A glutamine on a β-strand of NapD, a chaperone from Rhizobium, is a focus of hydrogen bonding at the site studied here. The starting binder is a 120-residue nanobody that meets this glutamine and the surrounding strands with its CDR loops and part of its framework. The structures and the effects of mutations all come from calculation, and none has been measured.

Target sequence: MVDAPAVWHISSAVVVAHPARAVEVAATIARFPDVEVHAVSGSKIVIVIEGERLGALGDRLIEISALAGVVSANMVFEQTMPQENTP

Starting nanobody: QVQLQESGGGLVQPGGSLRLSCAASGLTSTTVISSWYRQAPGKERELVATTISTGRSAQYADSVKGRFTISRDNAKNTVSLQMNSLKPEDTAVYYCNLNVVEGGGSESYWGQGTQVTVSS

Here is the predicted structure of the unmutated complex.
Amino acid sequence: MVDAPAVWHISSAVVVAHPARAVEVAATIARFPDVEVHAVSGSKIVIVIEGERLGALGDRLIEISALAGVVSANMVFEQTMPQENTP
Amino acid sequence: QVQLQESGGGLVQPGGSLRLSCAASGLTSTTVISSWYRQAPGKERELVATTISTGRSAQYADSVKGRFTISRDNAKNTVSLQMNSLKPEDTAVYYCNLNVVEGGGSESYWGQGTQVTVSS
């Protein structure tokens, strides 16, 4: 038995994309296993990212910000929860 | 004007069940993350359950895991907490919290709280 993560991170973020590319960018982002696309409106794509490490969420946002057509990707809300898989 | 109305609290015997509900009105954007917190007298407010608007993920505090279930009805813009096998330690004011993403940022909205008392 390896150690379970101490907390689970759940965050919402706003991705800004060029308006003409927002739908295609959202489709690309939706393929990431730790990301859920909540809404697409004009240039803005609202997403939820979750995982065991805050650093992993940050790394994913950097990856998203580097996608073609993306202007920015910023976390706008964060909360943490004790992990449900404790003994 | 955003308003959250919590309901379903009350007095219940140990082992009993309650279902809390939180209805939101006045929102111009959909809720992204919905949560229930609780605060017992003399204690800090603690996160009890959280879910994302798609229902794909739900997380629970260890103290309620297996006994509480959070659910969300996006069509009715409501979030619920089914509480089973209640214990005196679950006595607290329960608060609904909604995270809504707007205009490049986010807002958190809180209900006024509903009292849950578990006592024989």
């Amino acid at each position: 038995m390896v150690d379970a993560p101490a907390v689970w991170h759940i965050s919402s973020a706003v991705v800004v994309a060029h308006p003409a590319r927002a739908v295609e960018v959202a489709a690309t982002i939706a393929r990431f296993p730790d990301v859920e696309v909540h809404a697409v409106s004009g240039s803005k794509i609202v997403i939820v990212i979750e995982g065991e490490r805050l650093g992993a969420l940050g790394d994913r946002l950097i990856e998203i910000s580097a996608l073609a057509g993306v202007v920015s990707a910023n976390m706008v809300f964060e909360q943490t929860m004790p992990q449900e898989n404790t003994p | 004007q955003v308003q959250l109305q919590e309901s379903g609290g009350g007095l219940v015997q140990p082992g009993g069940s309650l279902r809390l509900s939180c209805a939101a009105s006045g929102l111009t954007s959909t809720t992204v993350i919905s949560s229930w917190y609780r605060q017992a007298p003399g204690k800090e407010r603690e996160l009890v359950a959280t879910t994302i608007s798609t229902g794909r993920s739900a997380q629970y505090a260890d103290s309620v895991k297996g006994r509480f279930t959070i659910s969300r009805d996006n069509a009715k813009n409501t979030v619920s907490l089914q509480m089973n096998s209640l214990k005196p330690e679950d006595t607290a004011v329960y608060y609904c919290n909604l995270n809504v993403v707007e205009g490049g940022g986010s807002e958190s909205y809180w209900g006024q709280g509903t009292q849950v008392t578990v006592s024989s």

Numbering runs sequentially along each chain and follows no antibody scheme. The glutamine, NapD's Gln79, forms hydrogen bonds with the binder's Ser35, Tyr37 and Thr50. CDR2 faces NapD's Glu36, His38 and Glu50, while CDR3 lies near its Val46, Val76 and Phe77. All mutations are in the binder, and each variant is built on and compared with the best design so far.

## Variant 1: G104L

G104L, in CDR3, is predicted to be advantageous. The glycine only grazes NapD's Val14, Lys44 and Val76, and the leucine adds a light contact with its Val16. Next door, the backbone of binder Gly103 gains a hydrogen bond to NapD's Lys44. The leucine may steady the loop beside this valine-rich patch, and it is carried forward.

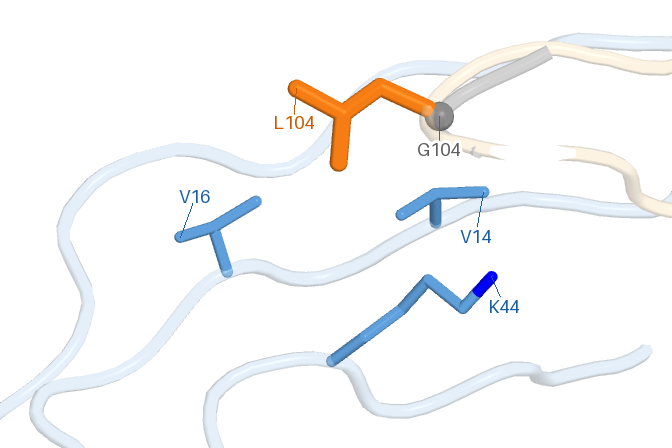
G104L near NapD's Val14, Val16 and Lys44, with the old residue in gray, the new one in orange and the target in blue. Each close-up shows one of several predicted models, with close polar atoms joined by dashes; only those that persist from model to model count as bonds in the text.

## Variant 2: T50V/R56H/Q59W

The CDR2 combination T50V/R56H/Q59W is predicted to be severely damaging. Val50 lacks the hydroxyl that bonded to NapD's Gln79, and His56 replaces a salt bridge to its Glu36 with a hydrogen bond. Trp59 still touches the target's Trp8 and Met81 but leaves Ile10. Hydrogen bonds from binder Ser35 to NapD's Gln79 and from binder Asn99 to its Ser12 also disappear. The depleted polar network is a likely cause, though no mutation is isolated.

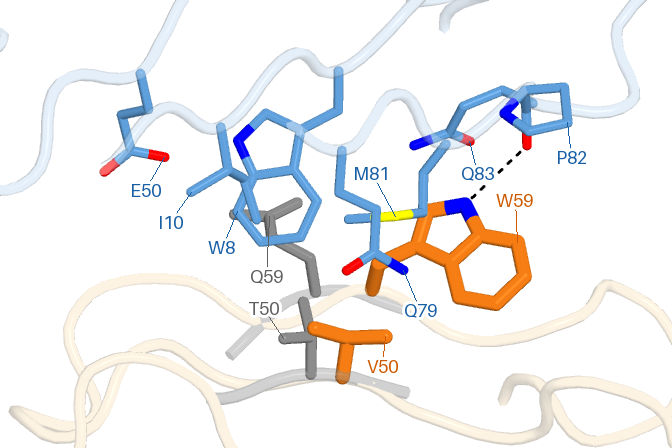
Q59W and T50V with NapD's Trp8, Ile10, Gln79 and Met81.

## Variant 3: R56S/A58P/L104G

R56S/A58P/L104G is also predicted to be highly damaging. The complex cannot be modelled reliably, so the new contacts are unknown. The variant removes the arginine paired with NapD's Glu36 and the leucine near its Val16. Binder Ala58 has no consistent target contact, but a proline there could distort the CDR2 backbone. These effects cannot be separated.

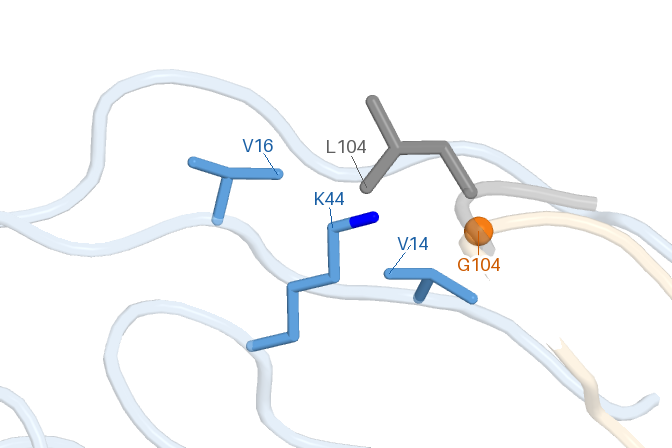
L104G beside NapD's Val14, Val16 and Lys44.

## Variant 4: S106Y

In CDR3, S106Y is predicted to be damaging. The serine hydrogen-bonds to the backbone of NapD's Val76, whereas the tyrosine only rests against Val76 and Phe77. Farther away, binder Tyr37 loses its bond to the target's Gln79, and binder Thr50 and Gln59 lose touch with its Ile10. The ring apparently fails to repay the lost bond and may shift the nanobody.

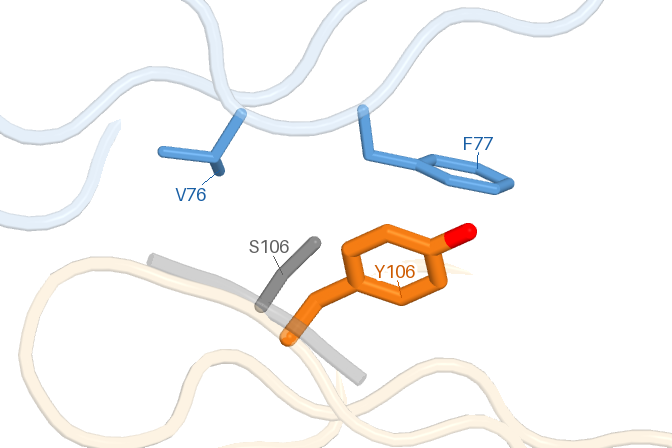
S106Y next to NapD's Val76 and Phe77.

## Variant 5: S108T

The conservative CDR3 mutation S108T is predicted to be advantageous. Serine and threonine both make only marginal contact with NapD's Phe77, so the contacts do not explain the gain. A β-branched residue may favor an extended backbone here. The best design so far now carries G104L/S108T.

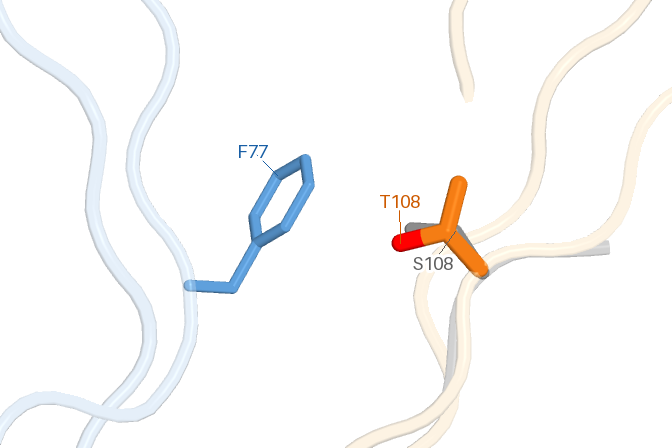
S108T near NapD's Phe77.

## Variant 6: T50K/R56K/N97L

For T50K/R56K/N97L, the predicted effect is strongly damaging, and no dependable binding arrangement emerges. Binder Thr50 had bonded to NapD's Gln79 while touching its Ile10 and Met81, a setting that probably suits a long, charged lysine poorly. However, the variant also replaces the arginine at NapD's Glu36 and an asparagine that skims its Phe77, so the cause remains uncertain.

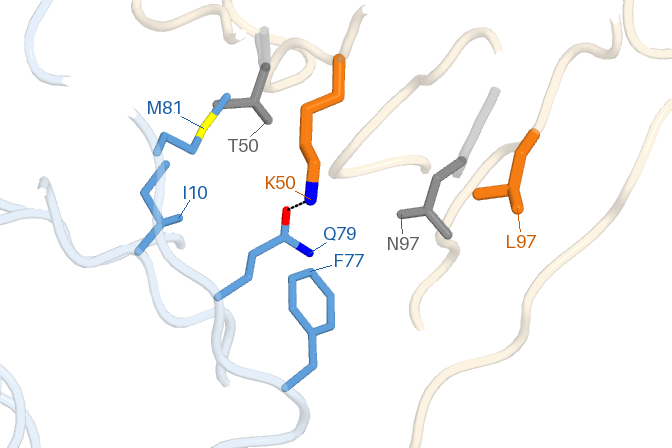
T50K and N97L with NapD's Ile10, Phe77, Gln79 and Met81.

## Variant 7: E102S/L104G/T108S

E102S/L104G/T108S is predicted to be damaging. Neither glutamate nor serine at binder position 102 engages the target consistently. Gly104 gives up the light contact with NapD's Val16, and Ser108 remains at the edge of its Phe77. The result is consistent with undoing the earlier CDR3 gains, leaving the role of E102S unresolved.

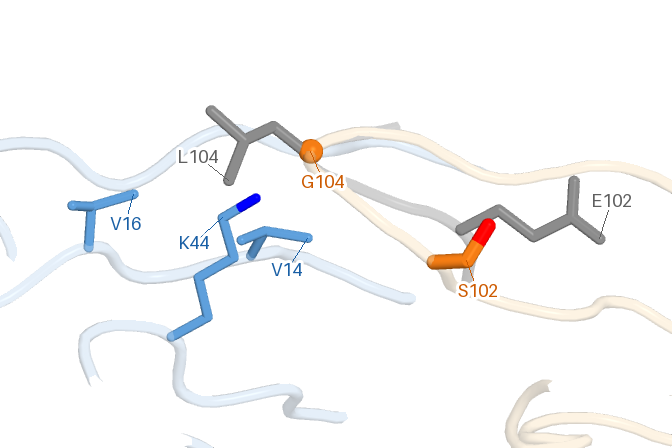
L104G and E102S with NapD's Val14, Val16 and Lys44.

## Variant 8: G103F

The single CDR3 mutation G103F is predicted to be very damaging. The glycine's backbone bond to NapD's Lys44 gives way to ring contacts with its Ala39, Val40, Ser41, Lys44 and Val46. Meanwhile, binder Val32 and Ser53 lose the target's His38, and binder Ile52 loses its Glu36. The ring seems to be accommodated at the expense of CDR1 and CDR2, showing that added local contact need not improve an interface.

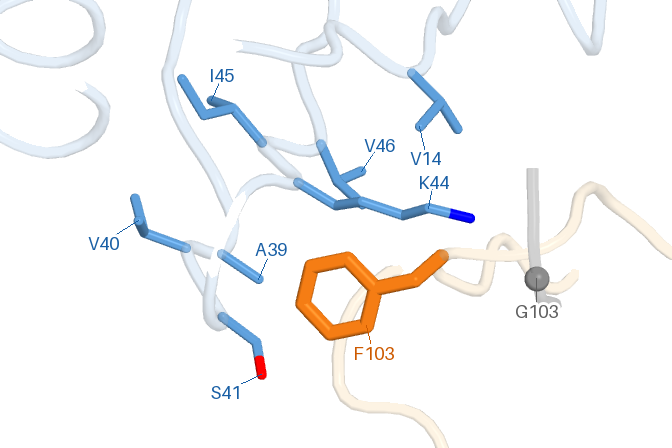
G103F among NapD's Ala39, Val40, Ser41, Lys44 and Val46.

## Variant 9: I52V

I52V, in CDR2, is predicted to be tolerated, with essentially no change. The shorter side chain keeps its contact with NapD's Val48 but no longer reaches Glu36. Nonpolar contact with that acidic residue presumably contributes little. The best design so far retains Ile52.

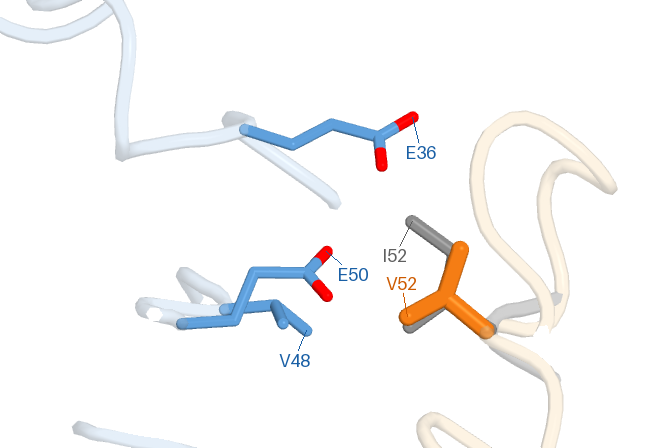
I52V with NapD's Glu36, Val48 and Glu50.

## Variant 10: G105D

Predictions for G105D in CDR3 indicate a tolerated, neutral mutation. Like the glycine, the aspartate just brushes NapD's Val76, and its charge finds no partner on the target. The mutation is not adopted.

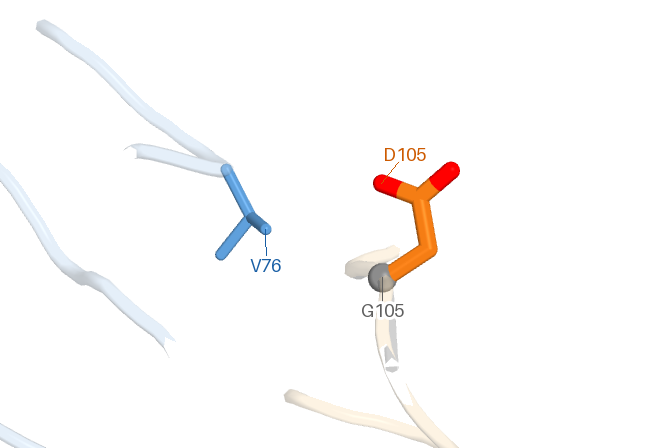
G105D near NapD's Val76.

## Variant 11: T31P/I52T/T54S

Together, T31P/I52T/T54S are predicted to be advantageous. Thr52 keeps the isoleucine's contact with NapD's Val48 and adds a hydrogen bond to its Glu36. Ser54 preserves the threonine's bond to Glu36 and adds another through its backbone, and binder Ser53 also bonds to this glutamate.

In CDR1, Pro31 touches NapD's His38 as lightly as the threonine did, but binder Thr30 gains a backbone bond to that histidine and binder Val32 reaches the target's Ser12. Small hydrogen-bond donors around the carboxylate plausibly help, although the credit belongs to the set, which is carried forward.

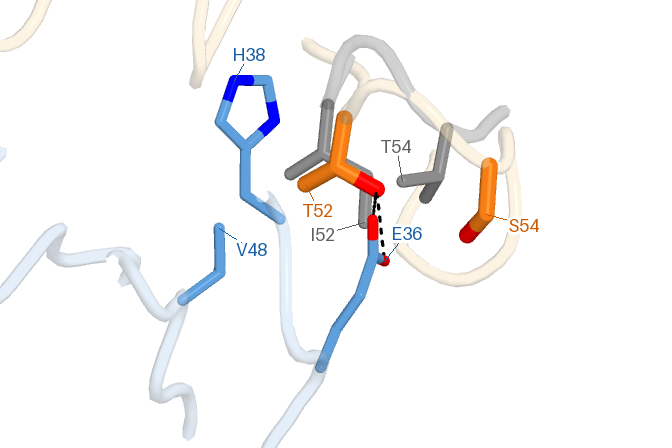
I52T and T54S with NapD's Glu36, His38 and Val48.

## Variant 12: S57T/A58T/Q59R

The CDR2 variant S57T/A58T/Q59R is predicted to be advantageous. Where Ser57 bonded to NapD's Glu50, Thr57 bonds to its Glu36 through side chain and backbone and touches Val48. Arg59 forms a salt bridge with the target's Glu50, keeps the glutamine's contacts with Trp8 and Ile10, and reaches Met81. Position 58 still has no stable contact.

Binder Ile33 and Thr52 gain contact with NapD's Val48 and Glu36, respectively, while Ser53 and the Ser54 backbone release Glu36. Arginine's long stem and charged tip appear well matched to this mixed nonpolar and acidic surface, but its contribution is not isolated. This becomes the best design so far.

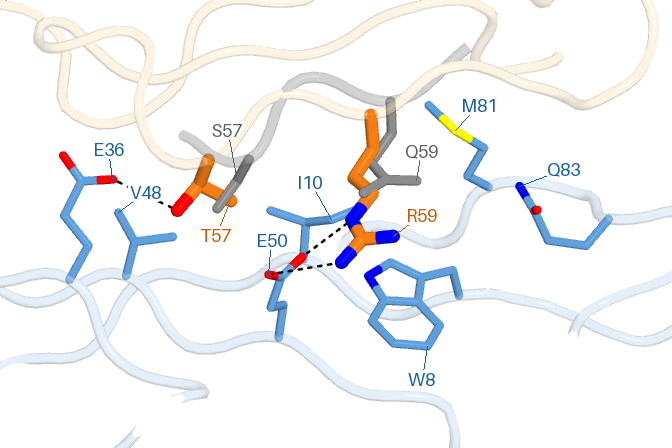
Q59R and S57T with NapD's Trp8, Ile10, Glu36, Val48, Glu50 and Met81.

## Variant 13: S54K/R56H/R59F

S54K/R56H/R59F, again in CDR2, is predicted to be damaging. Lys54 bonds to NapD's Glu36 only through its backbone and leans on His38, while His56 loses the arginine's bond to the backbone of the target's Val35. Phe59 keeps NapD's Trp8 and Met81 but gives up Ile10 and the Glu50 salt bridge. Binder Thr57 picks up a bond to Glu50, apparently without making up for these losses.

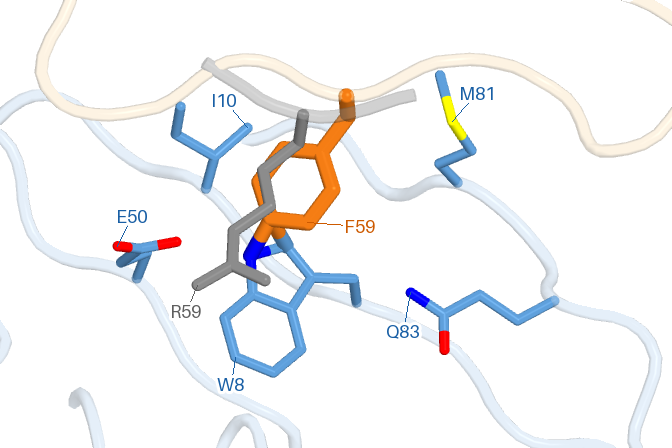
R59F with NapD's Trp8, Ile10, Glu50 and Met81.

## Variant 14: P31L/S53A/R56P

A damaging effect is predicted for P31L/S53A/R56P. Pro56 loses the bond to NapD's Val35 backbone and most contact with its Glu36, while Ala53, like the serine, scarcely meets His38. Binder Leu31 and Ser54 gain bonds to that histidine, but Thr30 loses its own, and binder Val32 and Ile33 leave the target's Ser12. Moving prolines into and out of the loops may alter their shapes.

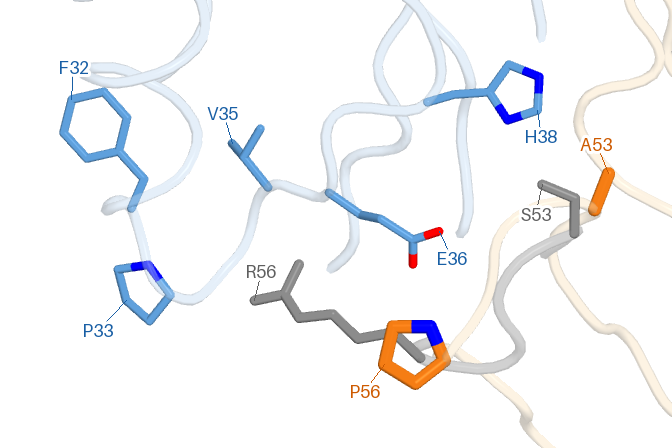
R56P and S53A with NapD's Val35, Glu36 and His38.

## Variant 15: T57R

On its own, T57R is predicted to be tolerated, with no clear gain. The arginine trades the threonine's Glu36 hydrogen bonds and Val48 contact for salt bridges to NapD's Glu36 and Glu50 and bonds to the backbone of its Pro33 and Val35. Binder Arg56 loses contact with Glu36, and binder Asp62 comes close to the target's like-charged Glu84. Gains and losses may cancel, and Thr57 stays.

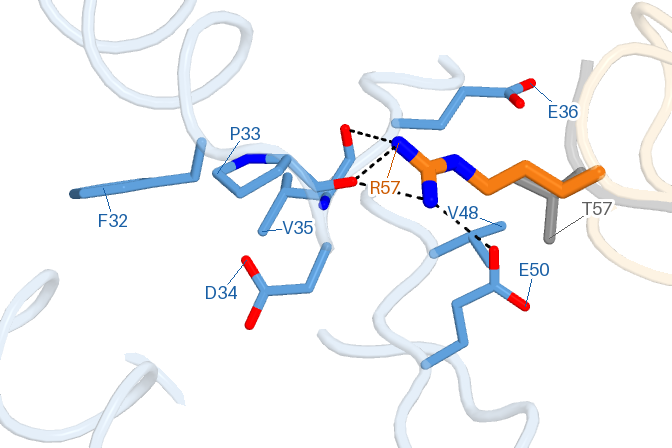
T57R with NapD's Pro33, Val35, Glu36 and Glu50.

## Variant 16: R56A

R56A is predicted to be tolerated, leaving the design about level. Alanine loses the bond to NapD's Val35 backbone and retains only slight contact with its Glu36. The arginine thus seems dispensable in this design, which cautions against blaming its loss for the earlier combined variants. The mutation is not carried forward.

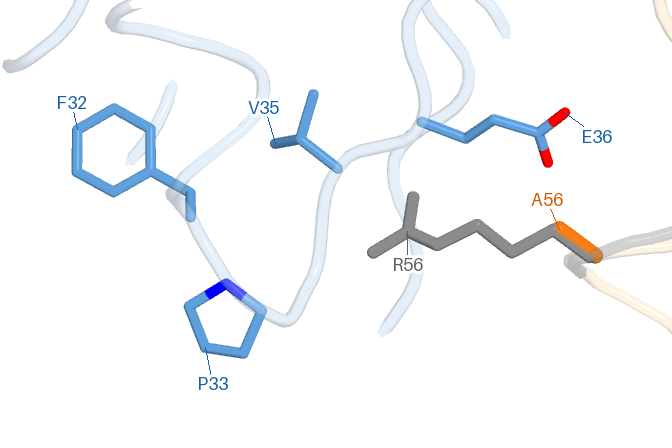
R56A near NapD's Val35 and Glu36.

## Variant 17: P31Q/V32F/S54A

P31Q/V32F/S54A is predicted to be severely damaging. Binder Val32 fits against NapD's Ser12, His38 and Val46, whereas phenylalanine there makes only a backbone bond to His38. Gln31 reaches the target's His38 and Ala39, but binder Thr30 loses His38 and binder Ile33 loses NapD's Ile10. Ala54 also forfeits the hydrogen bond to the target's Glu36. Displacement of CDR1 by the ring is a plausible contributor.

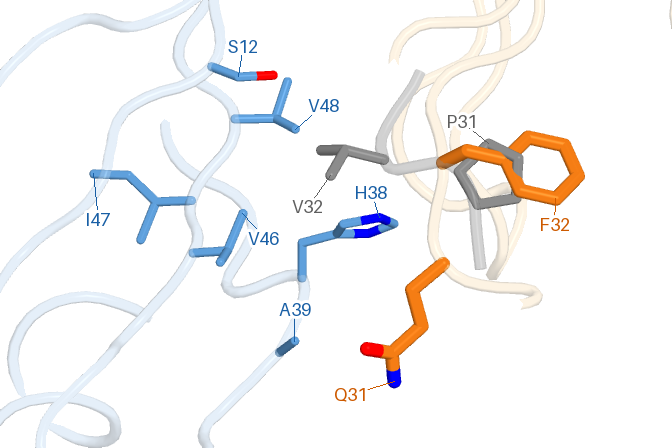
V32F and P31Q with NapD's Ser12, His38, Ala39 and Val46.

## Variant 18: S53R

The CDR2 mutation S53R is predicted to be tolerated and roughly neutral. Arginine makes fuller contact with NapD's His38 than serine does, but binder Thr30 loses its backbone bond to the same residue. The exchange appears even, and Ser53 is retained.

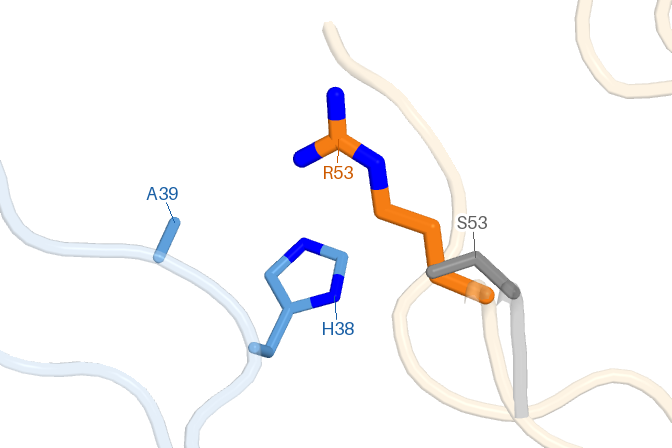
S53R beside NapD's His38 and Ala39.

## Final design and requirements of the site

The best design overall is variant 12, which carries T31P/I52T/T54S/S57T/A58T/Q59R/G104L/S108T. Its interface is modelled with confidence and is predicted to be far better than that of the starting nanobody.

Final sequence: QVQLQESGGGLVQPGGSLRLSCAASGLTSTPVISSWYRQAPGKERELVATTTSSGRTTRYADSVKGRFTISRDNAKNTVSLQMNSLKPEDTAVYYCNLNVVEGLGSETYWGQGTQVTVSS

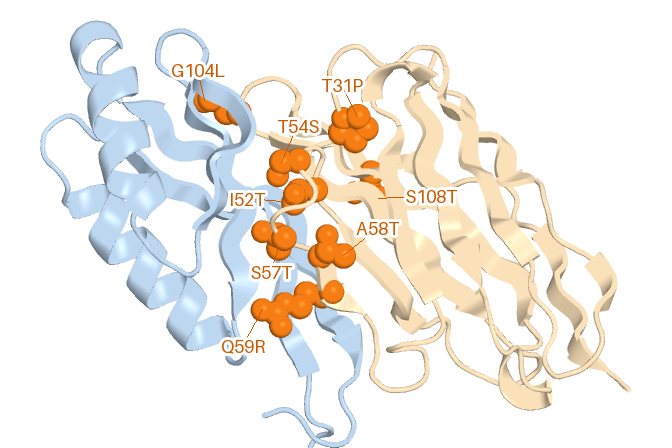
The final complex, with NapD in pale blue, the binder in pale orange and side chains that differ from the start as orange spheres.

The predictions favor keeping binder Ser35, Tyr37 and Thr50 as hydroxyl partners for NapD's Gln79, and Asn99 as a partner for its Ser12. Around the target's Glu36, they favor small hydroxyl residues at binder positions 52, 54 and 57, with arginine at 59 bridging to NapD's Glu50 while lying against its Trp8, Ile10 and Met81. Compact aliphatic residues at binder positions 32, 33 and 101 cover the strand surface around the target's Ile10, Val14, Val46 and Val48. Most of these preferences rest on combined mutations or on the modelled contacts alone.

Single mutations give firmer support in CDR3, where the predictions favor Gly103 bonded to NapD's Lys44, Leu104 near its valines, Ser106 bonded to its Val76 backbone and Thr108 beside its Phe77. Binder positions 53, 56 and 105 allow some variation, and extra positive charge at 53 or 57 brings no predicted benefit. The predictions argue against aromatic rings at binder positions 103 and 106 and, less certainly, at 32 and 59, and against giving up the hydroxyl at position 50.